# Side-chain chemistry of a minibinder for Cellvibrio signal peptidase I

An exposed β-strand poses two chemical problems for a binder: its backbone needs hydrogen-bond partners, and its mixture of oily and polar side chains needs a complementary cover. Such a site was explored here on signal peptidase I from Cellvibrio, using a 65-residue minibinder. All structures and binding effects were computed, and none was measured experimentally.

Target sequence, possibly a single domain: MAPTINVGDTVIVNKHIYRDTIKGKPDSNQPRRGDIIAFNPPHQPNTVYLKRVIGIPGDVIHFTDKQLTINNKPVETKKLNDALFSETLNDTTYQVQYLNEENLYRDIKVTTPVDHYFVMGDNRDNSLDSREWGFVPKEKLIGKTTIVF

Starting binder: SLRRLRRRLRRRLRRFFGDPDPDAANRLMIRILPDGSVEASPFDIDDLSAEEMDRLSRALDRAQQ

Predicted starting complex, target first:
């Protein structure tokens, strides 16, 4: 998740925010695009990953040449320097990193299944995420990242 | 002095999370290790170093501004 979350950082995760609706709770109980979630990935169920939600159920995700498109709408992207771009999802602006290393994977076009999420690392060309191993089932969600320090 | 800092920080966190009686199982702390791996543990403010408490205090200041 560099540069958003780096080596030496600590993160607090709310574990129960994504449960079924409970009376009296005002908060959303579903991941939104732009959230950073903790989860157990399907290929390594005993480990914890932190990745950004890019696609929610039903979203069509298109990723080509450092440009992300969701449901035929390009994600607002600005080049900041040779390695860094900013992306804006909903009202969340964050930085993503491309280190100019050759990467054999290129074009992605997928539809996010019901009760699944498509996630990507902010360290785009050094992240093992949904582009490689597929979607995160809702049952594997641990929680939402709240504080990075 | 560290006890007062912890007490103040604990009060701020309860307010930030809106949880008047924190269940120990409600929150996870994840540290990003030098090799890029992660260490996950139950969140416990008593396990934070003075430096970590200071960083958390500054992060709460930014989130509340």
């Amino acid at each position: 998740m560099a540069p958003t979350i780096n080596v030496g950082d600590t993160v607090i995760v709310n574990k129960h925010i994504y449960r079924d609706t409970i009376k009296g709770k005002p908060d959303s109980n579903q991941p939104r695009r732009g959230d950073i979630i903790a989860f157990n990935p399907p290929h390594q169920p005993n480990t914890v990953y932190l990745k950004r939600v890019i696609g929610i159920p039903g979203d069509v995700i298109h990723f080509t040449d450092k440009q992300l498109t969701i449901n035929n709408k390009p994600v607002e992207t600005k080049k900041l320097n040779d390695a860094l771009f900013s992306e804006t999802l909903n009202d969340t602006t964050y930085q993503v990193q491309y280190l100019n290393e050759e990467n054999l994977y290129r074009d992605i076009k997928v539809t996010t299944p019901v009760d699944h999420y498509f996630v990507m690392g902010d360290n785009r060309d050094n992240s093992l995420d949904s582009r490689e191993w597929g979607f995160v089932p809702k049952e594997k969600l641990i929680g939402k990242t709240t504080i990075v320090f | 002095s560290l006890r007062r800092l912890r007490r103040r920080l604990r009060r701020r966190l309860r307010r930030f999370f809106g949880d008047p009686d924190p269940d120990a199982a409600n929150r996870l702390m994840i540290r990003i290790l030098p090799d890029g791996s992660v260490e996950a543990s139950p969140f416990d403010i008593d396990d934070l170093s003075a430096e970590e408490m200071d960083r958390l205090s500054r992060a709460l200041d930014r989130a509340q501004q």

The binder's first strand paired with the target's backbone between G8 and K15, while its two helices covered the region around target T146, I147 and F149. Each design was made from, and compared with, the best so far, called the baseline. Mutated positions always belong to the binder.

## L to M at position 28, L to W at 56, A to I at 59

Predicted binding was much weaker. On the first strand, L28 had hydrogen-bonded through its backbone to target V13 and rested against K15. On the second helix, L56 had touched target I12, I147 and F149, and A59 had touched F149. Enlarging both helical residues may have crowded the interface, but the complex could not be modelled reliably.

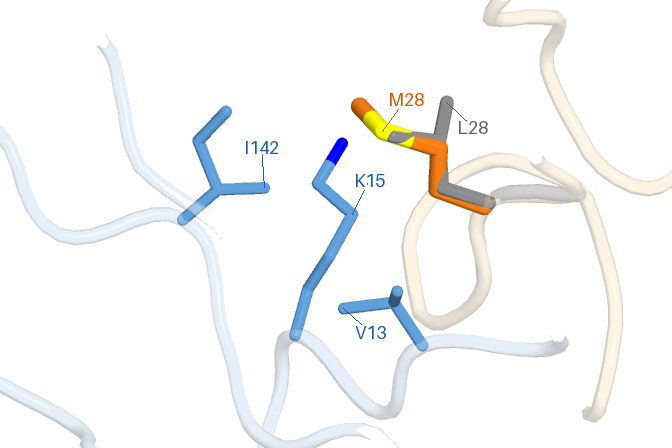
L to M at position 28 near target V13, K15 and I142, with the old side chain gray, the new one orange and target residues blue. Throughout, dashed lines are the polar contacts of just the one model drawn; the description keeps to bonds found in a majority of the models.

## R to D at position 27, E to F at 52

Predicted affinity decreased. Strand residue R27 had lain against target I12 and hydrogen-bonded to N14, whereas D27 touched target V13 and bonded to the K15 backbone. Binder N26 lost its own backbone bond there. Aspartate was probably too short to cover target I12, and the new contact of helical F52 with target F149 did not compensate.

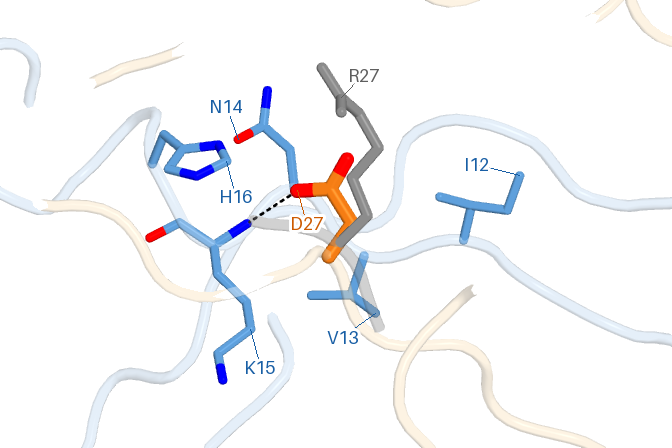
R to D at position 27, with target residues I12 through H16.

## L to F at position 28, L to Q at 48

This pair was predicted to impair binding severely, and no dependable binding geometry emerged. Phenylalanine put a rigid ring in the paired strand, while glutamine made polar a loop residue that had grazed target F149. Either could have been responsible.

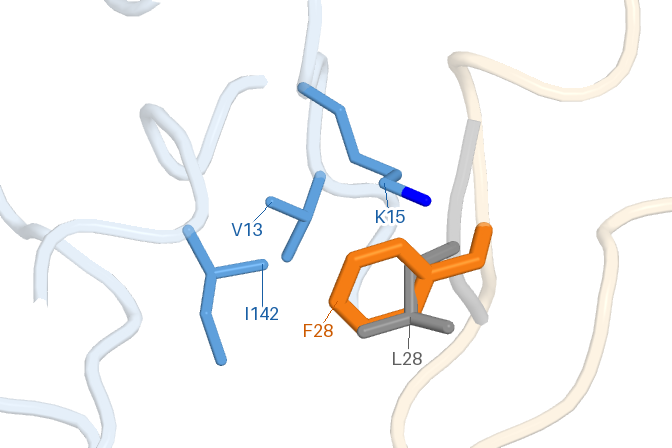
L to F at position 28 beside target V13, K15 and I142.

## L to I at position 13, R to L at 31

The design was expected to be a weaker binder. Position 13, in the first helix, only brushed target I147 with either side chain. Strand residue 31 traded faint contact with target D9 and T10 for packing against G8, and binder R27 lost target I12. Removing a positive charge near target D9 may have contributed.

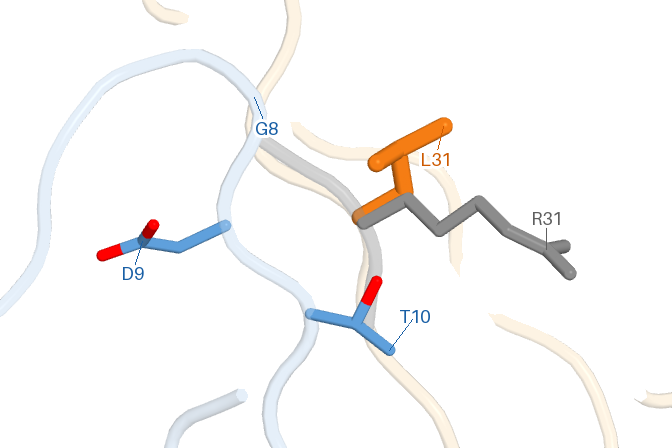
R to L at position 31 near target G8, D9 and T10.

## R to Y at position 27, E to R at 51

Predicted affinity increased, and both mutations entered the baseline. Y27 gave up arginine's hydrogen bond but packed against both target I12 and N14, plausibly because a flat ring with a polar tip suited that mixed surface. Helical position 51 made no lasting contact before or after, although nearby binder R55 gained a salt bridge to target D9 and a hydrogen bond to the F149 backbone.

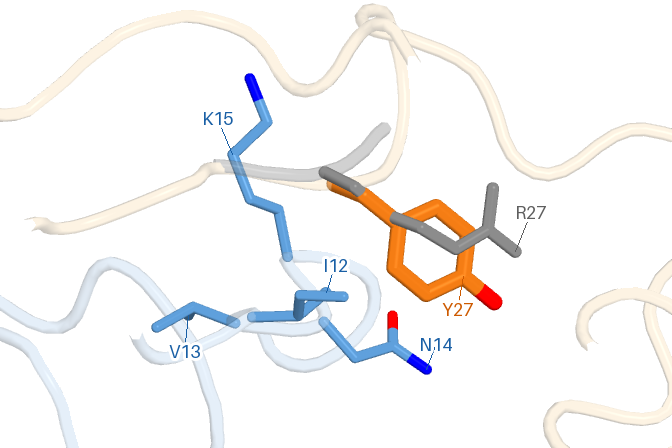
R to Y at position 27 alongside target I12, V13, N14 and K15.

## V to W at position 38, L to R at 60

These mutations were expected to hurt. On the second strand, W38 kept valine's contact with target V48, adding a hydrogen bond to its backbone and packing against Y49. On the second helix, however, R60 largely lost leucine's hold on target I147, and binder F17 lost target I12. The lost nonpolar packing may have outweighed the gains.

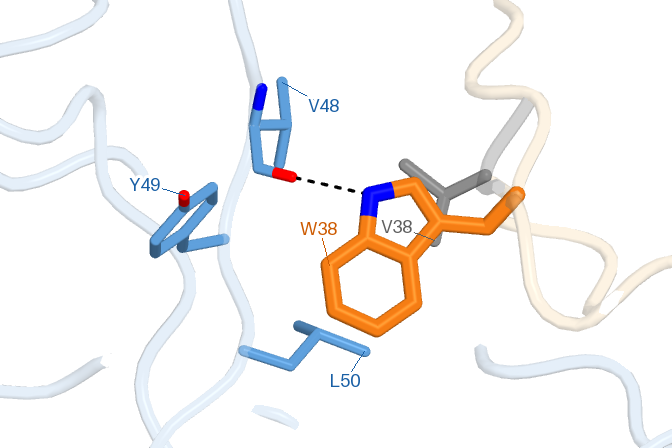
V to W at position 38 near target V48, Y49 and L50.

## Y to W at position 27, L to W at 56

Predicted affinity fell sharply. W27 retained target I12 but lost N14, and W56 touched target T10 in place of I147. Binder R55 also lost its bond to target F149. Two bulky indoles apparently disturbed a fit that tyrosine and leucine had satisfied.

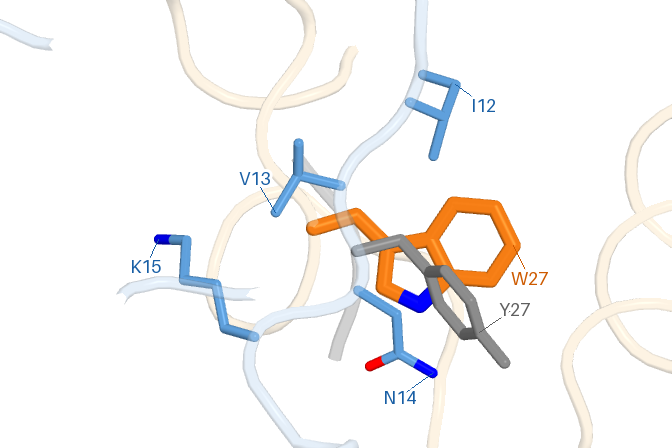
Y to W at position 27, with target I12 through K15.

## N to V at position 26, L to K at 56

A far weaker binder was predicted, with no trustworthy model of the complex. Loop residue N26 had formed a backbone bond with target K15. Lysine at 56 would have placed a charge among target I12, I147 and F149, a plausible but unisolated cause.

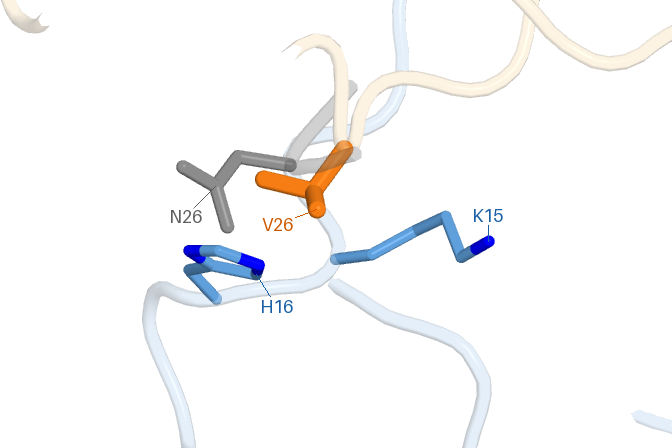
N to V at position 26 beside target K15 and H16.

## M to L at position 29, V to K at 38

Predicted binding was stronger, and both mutations were carried forward. On the paired strand, L29 kept methionine's contact with target T10 and also reached F149. K38 lay against target L50 instead of V48, presumably using its hydrocarbon stem while its charge stayed in water.

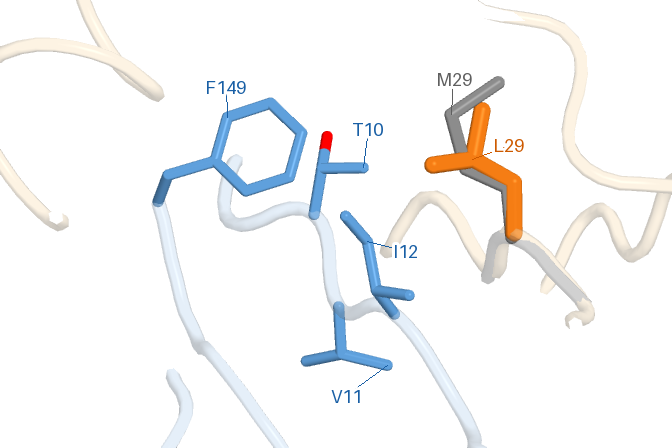
M to L at position 29 among target T10, V11, I12 and F149.

## I to D at position 30, A to V at 59

The pair was expected to hurt greatly and gave no reliable bound arrangement. Strand residue I30 had bonded to the backbone of target V11 and nestled against V11, V13 and L50, where burying a carboxylate would be costly. Valine, which favors helices less than alanine, may also have fitted poorly beside target I147 and F149.

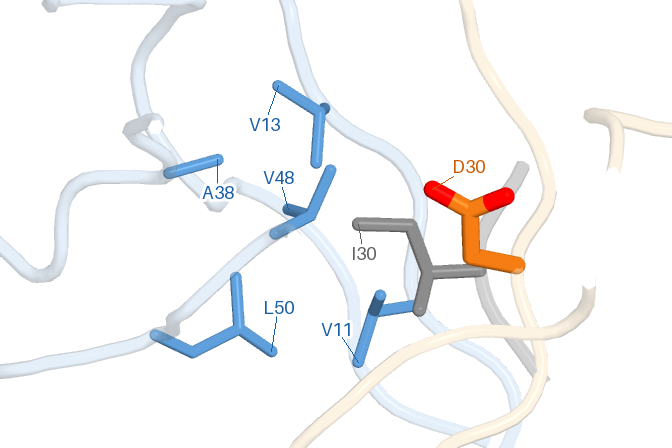
I to D at position 30 near target V11, V13, A38, V48 and L50.

## F to T at position 17, A to G at 24

Predicted affinity was essentially unchanged, and the baseline stayed. On the first helix, T17 lost phenylalanine's contacts with target I12 and T146, while loop position 24 kept its backbone bond to target K15. Binder Y27 gained a hydrogen bond to target N14, perhaps offsetting the loss.

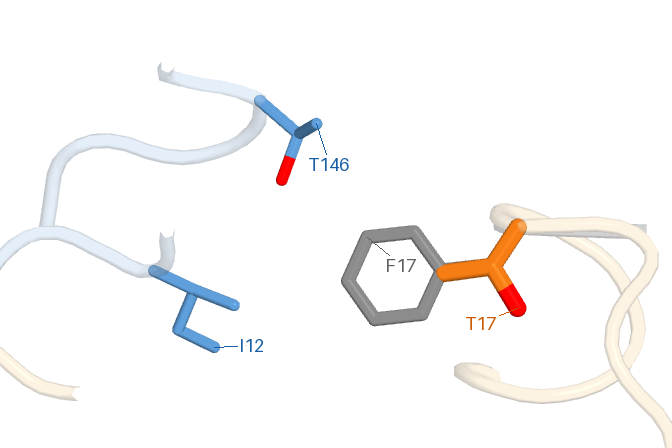
F to T at position 17, with target I12 and T146.

## A to G at position 24, A to R at 59

The mutations were predicted to improve binding and joined the baseline. G24 no longer held target K15, and R59 touched target I147 and F149 as alanine had. The contacts did not explain the gain, though arginine's flexible stem might cover those residues better than alanine or the branched side chains tried earlier.

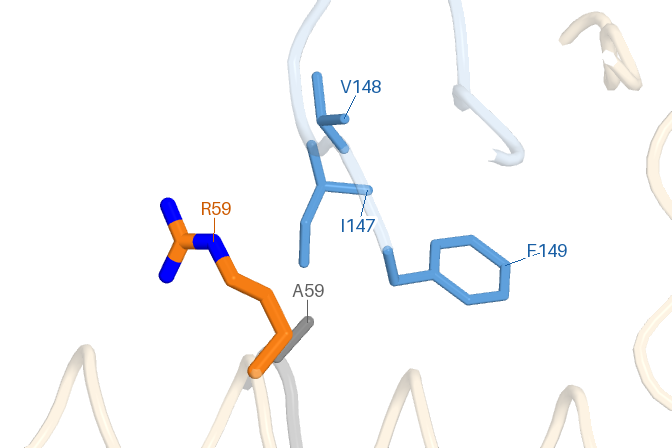
A to R at position 59 beside target I147, V148 and F149.

## F to Y at position 17, N to G at 26, I to V at 30

Predicted binding was weaker, even though Y17 added contact with target N14 and a hydrogen bond to T146. G26 kept its backbone bond but lost asparagine's packing against target H16, and V30 touched target V11 instead of L50. Glycine may have loosened the loop leading into the paired strand.

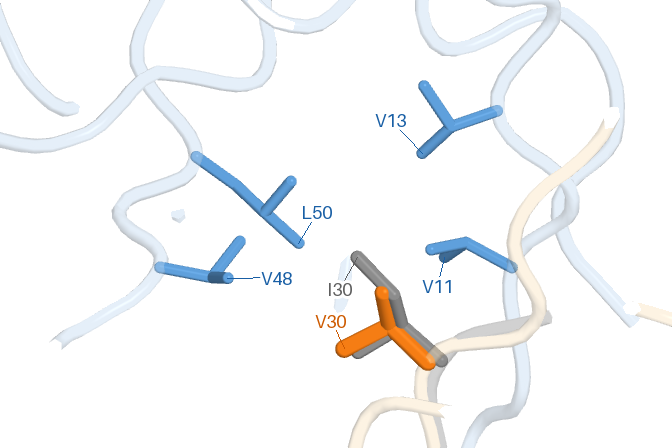
I to V at position 30 near target V11, V13, V48 and L50.

## R to A at position 14, A to E at 25, I to V at 30

This design was expected to be a stronger binder and became the baseline. Helical position 14 remained out of steady contact, loop position 25 still only grazed target K15, and V30 kept its backbone bond to target V11 while losing L50. Contacts offered no explanation, although glutamate may have attracted the nearby target lysine. Valine was evidently tolerated, suggesting that the preceding setback arose at positions 17 or 26.

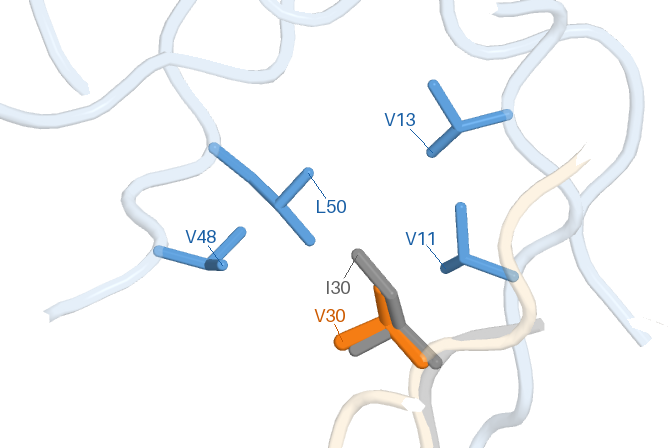
I to V at position 30, shown with target V11, V13, V48 and L50.

## L to I at position 29, E to L at 52

Predicted affinity decreased steeply. I29 touched target I12 rather than T10, and L52 settled against target F149, which glutamate had only skimmed. Meanwhile binder L56 lost target F149 and binder F43 lost target I12, suggesting that the new side chains displaced established packing.

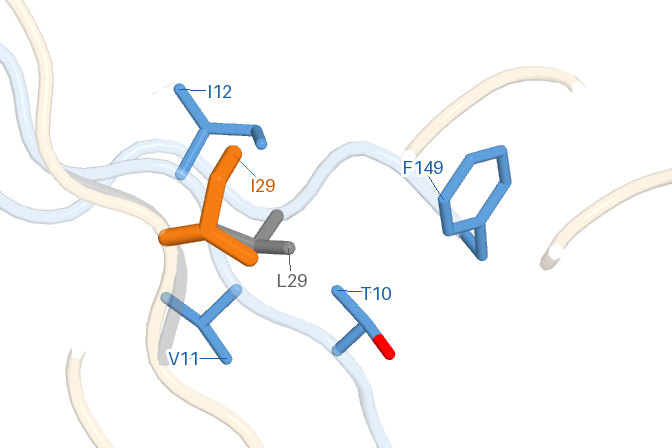
L to I at position 29 among target T10, V11, I12 and F149.

## I to D at position 32, A to G at 40

These mutations were predicted to impair binding. I32 had anchored the end of the paired strand, packing against target I5, N6, V7 and D9 and bonding to the backbones of G8 and D9. D32 had only a bond to the target G8 backbone, and may have been repelled by D9. Position 40, on the second strand, remained marginal to target V48.

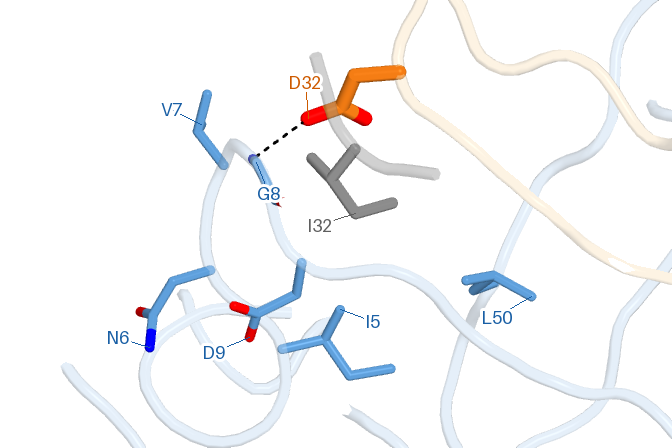
I to D at position 32, with target I5 through D9 and L50.

## N to G at position 26, L to F at 48

The design was expected to be a much weaker binder. G26 retained the backbone bond to target K15 but lost asparagine's contact with H16 and hydrogen bond to R19. F48 newly reached target F149, while binder R59 lost target I147. Loop loosening and crowding were both plausible causes.

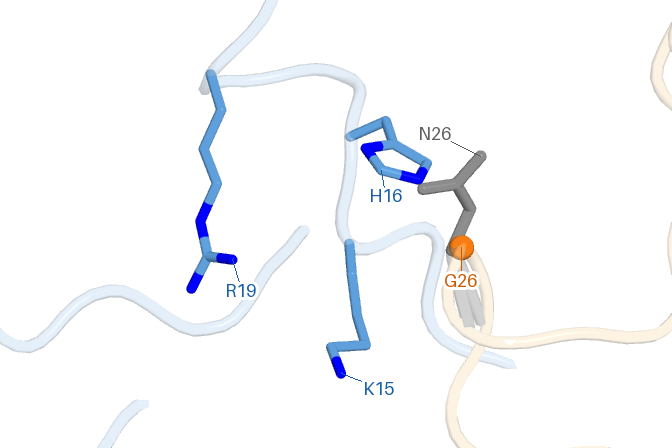
N to G at position 26 near target K15, H16 and R19.

## R to M at position 31, F to M at 43, R to H at 55

Predicted binding was far weaker. M31 packed against target T10, and loop residue M43 preserved phenylalanine's contact with target I12. H55 still touched target F149 but lost both the hydrogen bond to it and the salt bridge to D9. Shorter and mostly neutral, histidine probably could not replace arginine.

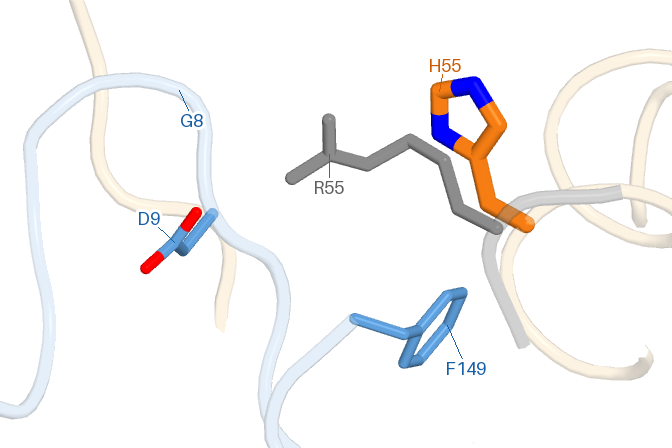
R to H at position 55 beside target G8, D9 and F149.

## The resulting binder and its interface

The best design overall was the baseline that introduced A14, E25 and V30, and it also carried G24, Y27, L29, K38, R51 and R59. Its predicted binding was much stronger than that of the starting binder, and its interface was modelled with confidence.

Final binder: SLRRLRRRLRRRLARFFGDPDPDGENYLLVRILPDGSKEASPFDIDDLSAREMDRLSRRLDRAQQ

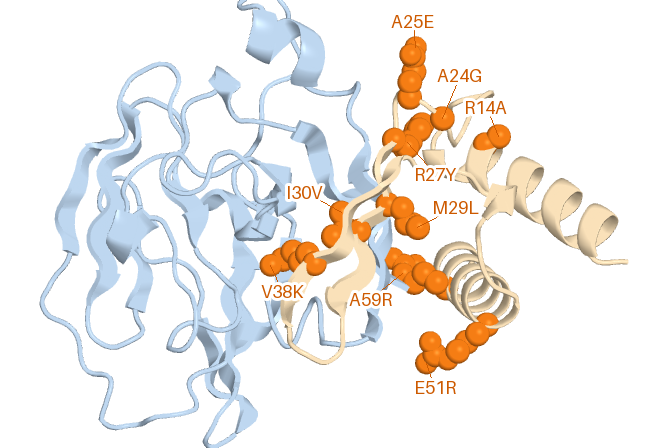
The final complex, with the target pale blue, the binder pale orange and side chains that differ from the start as orange spheres.

Because mutations came in groups, individual preferences remained inferences. The predictions favored continuous backbone pairing from binder positions 26, 28, 30 and 32 to target K15, V13, V11 and G8/D9. Along that strand, they favored asparagine at 26, tyrosine at 27 over target I12 and N14, leucine at 28 and 29, and branched aliphatic residues at 30 and 32, with lysine at 38 beside target L50.

Over target I147 and F149, the predictions favored leucine at binder positions 56 and 60, arginine at 59, and arginine at 55 reaching target D9. Binder F16, F17 and F43 completed the nonpolar cover, although F17 appeared replaceable. They disfavored designs with aspartate at 27, 30 or 32, glycine or valine at 26, tryptophan or lysine at 56, or added hydrophobic bulk at 48 or 52, where new contacts with target F149 accompanied weaker predicted binding.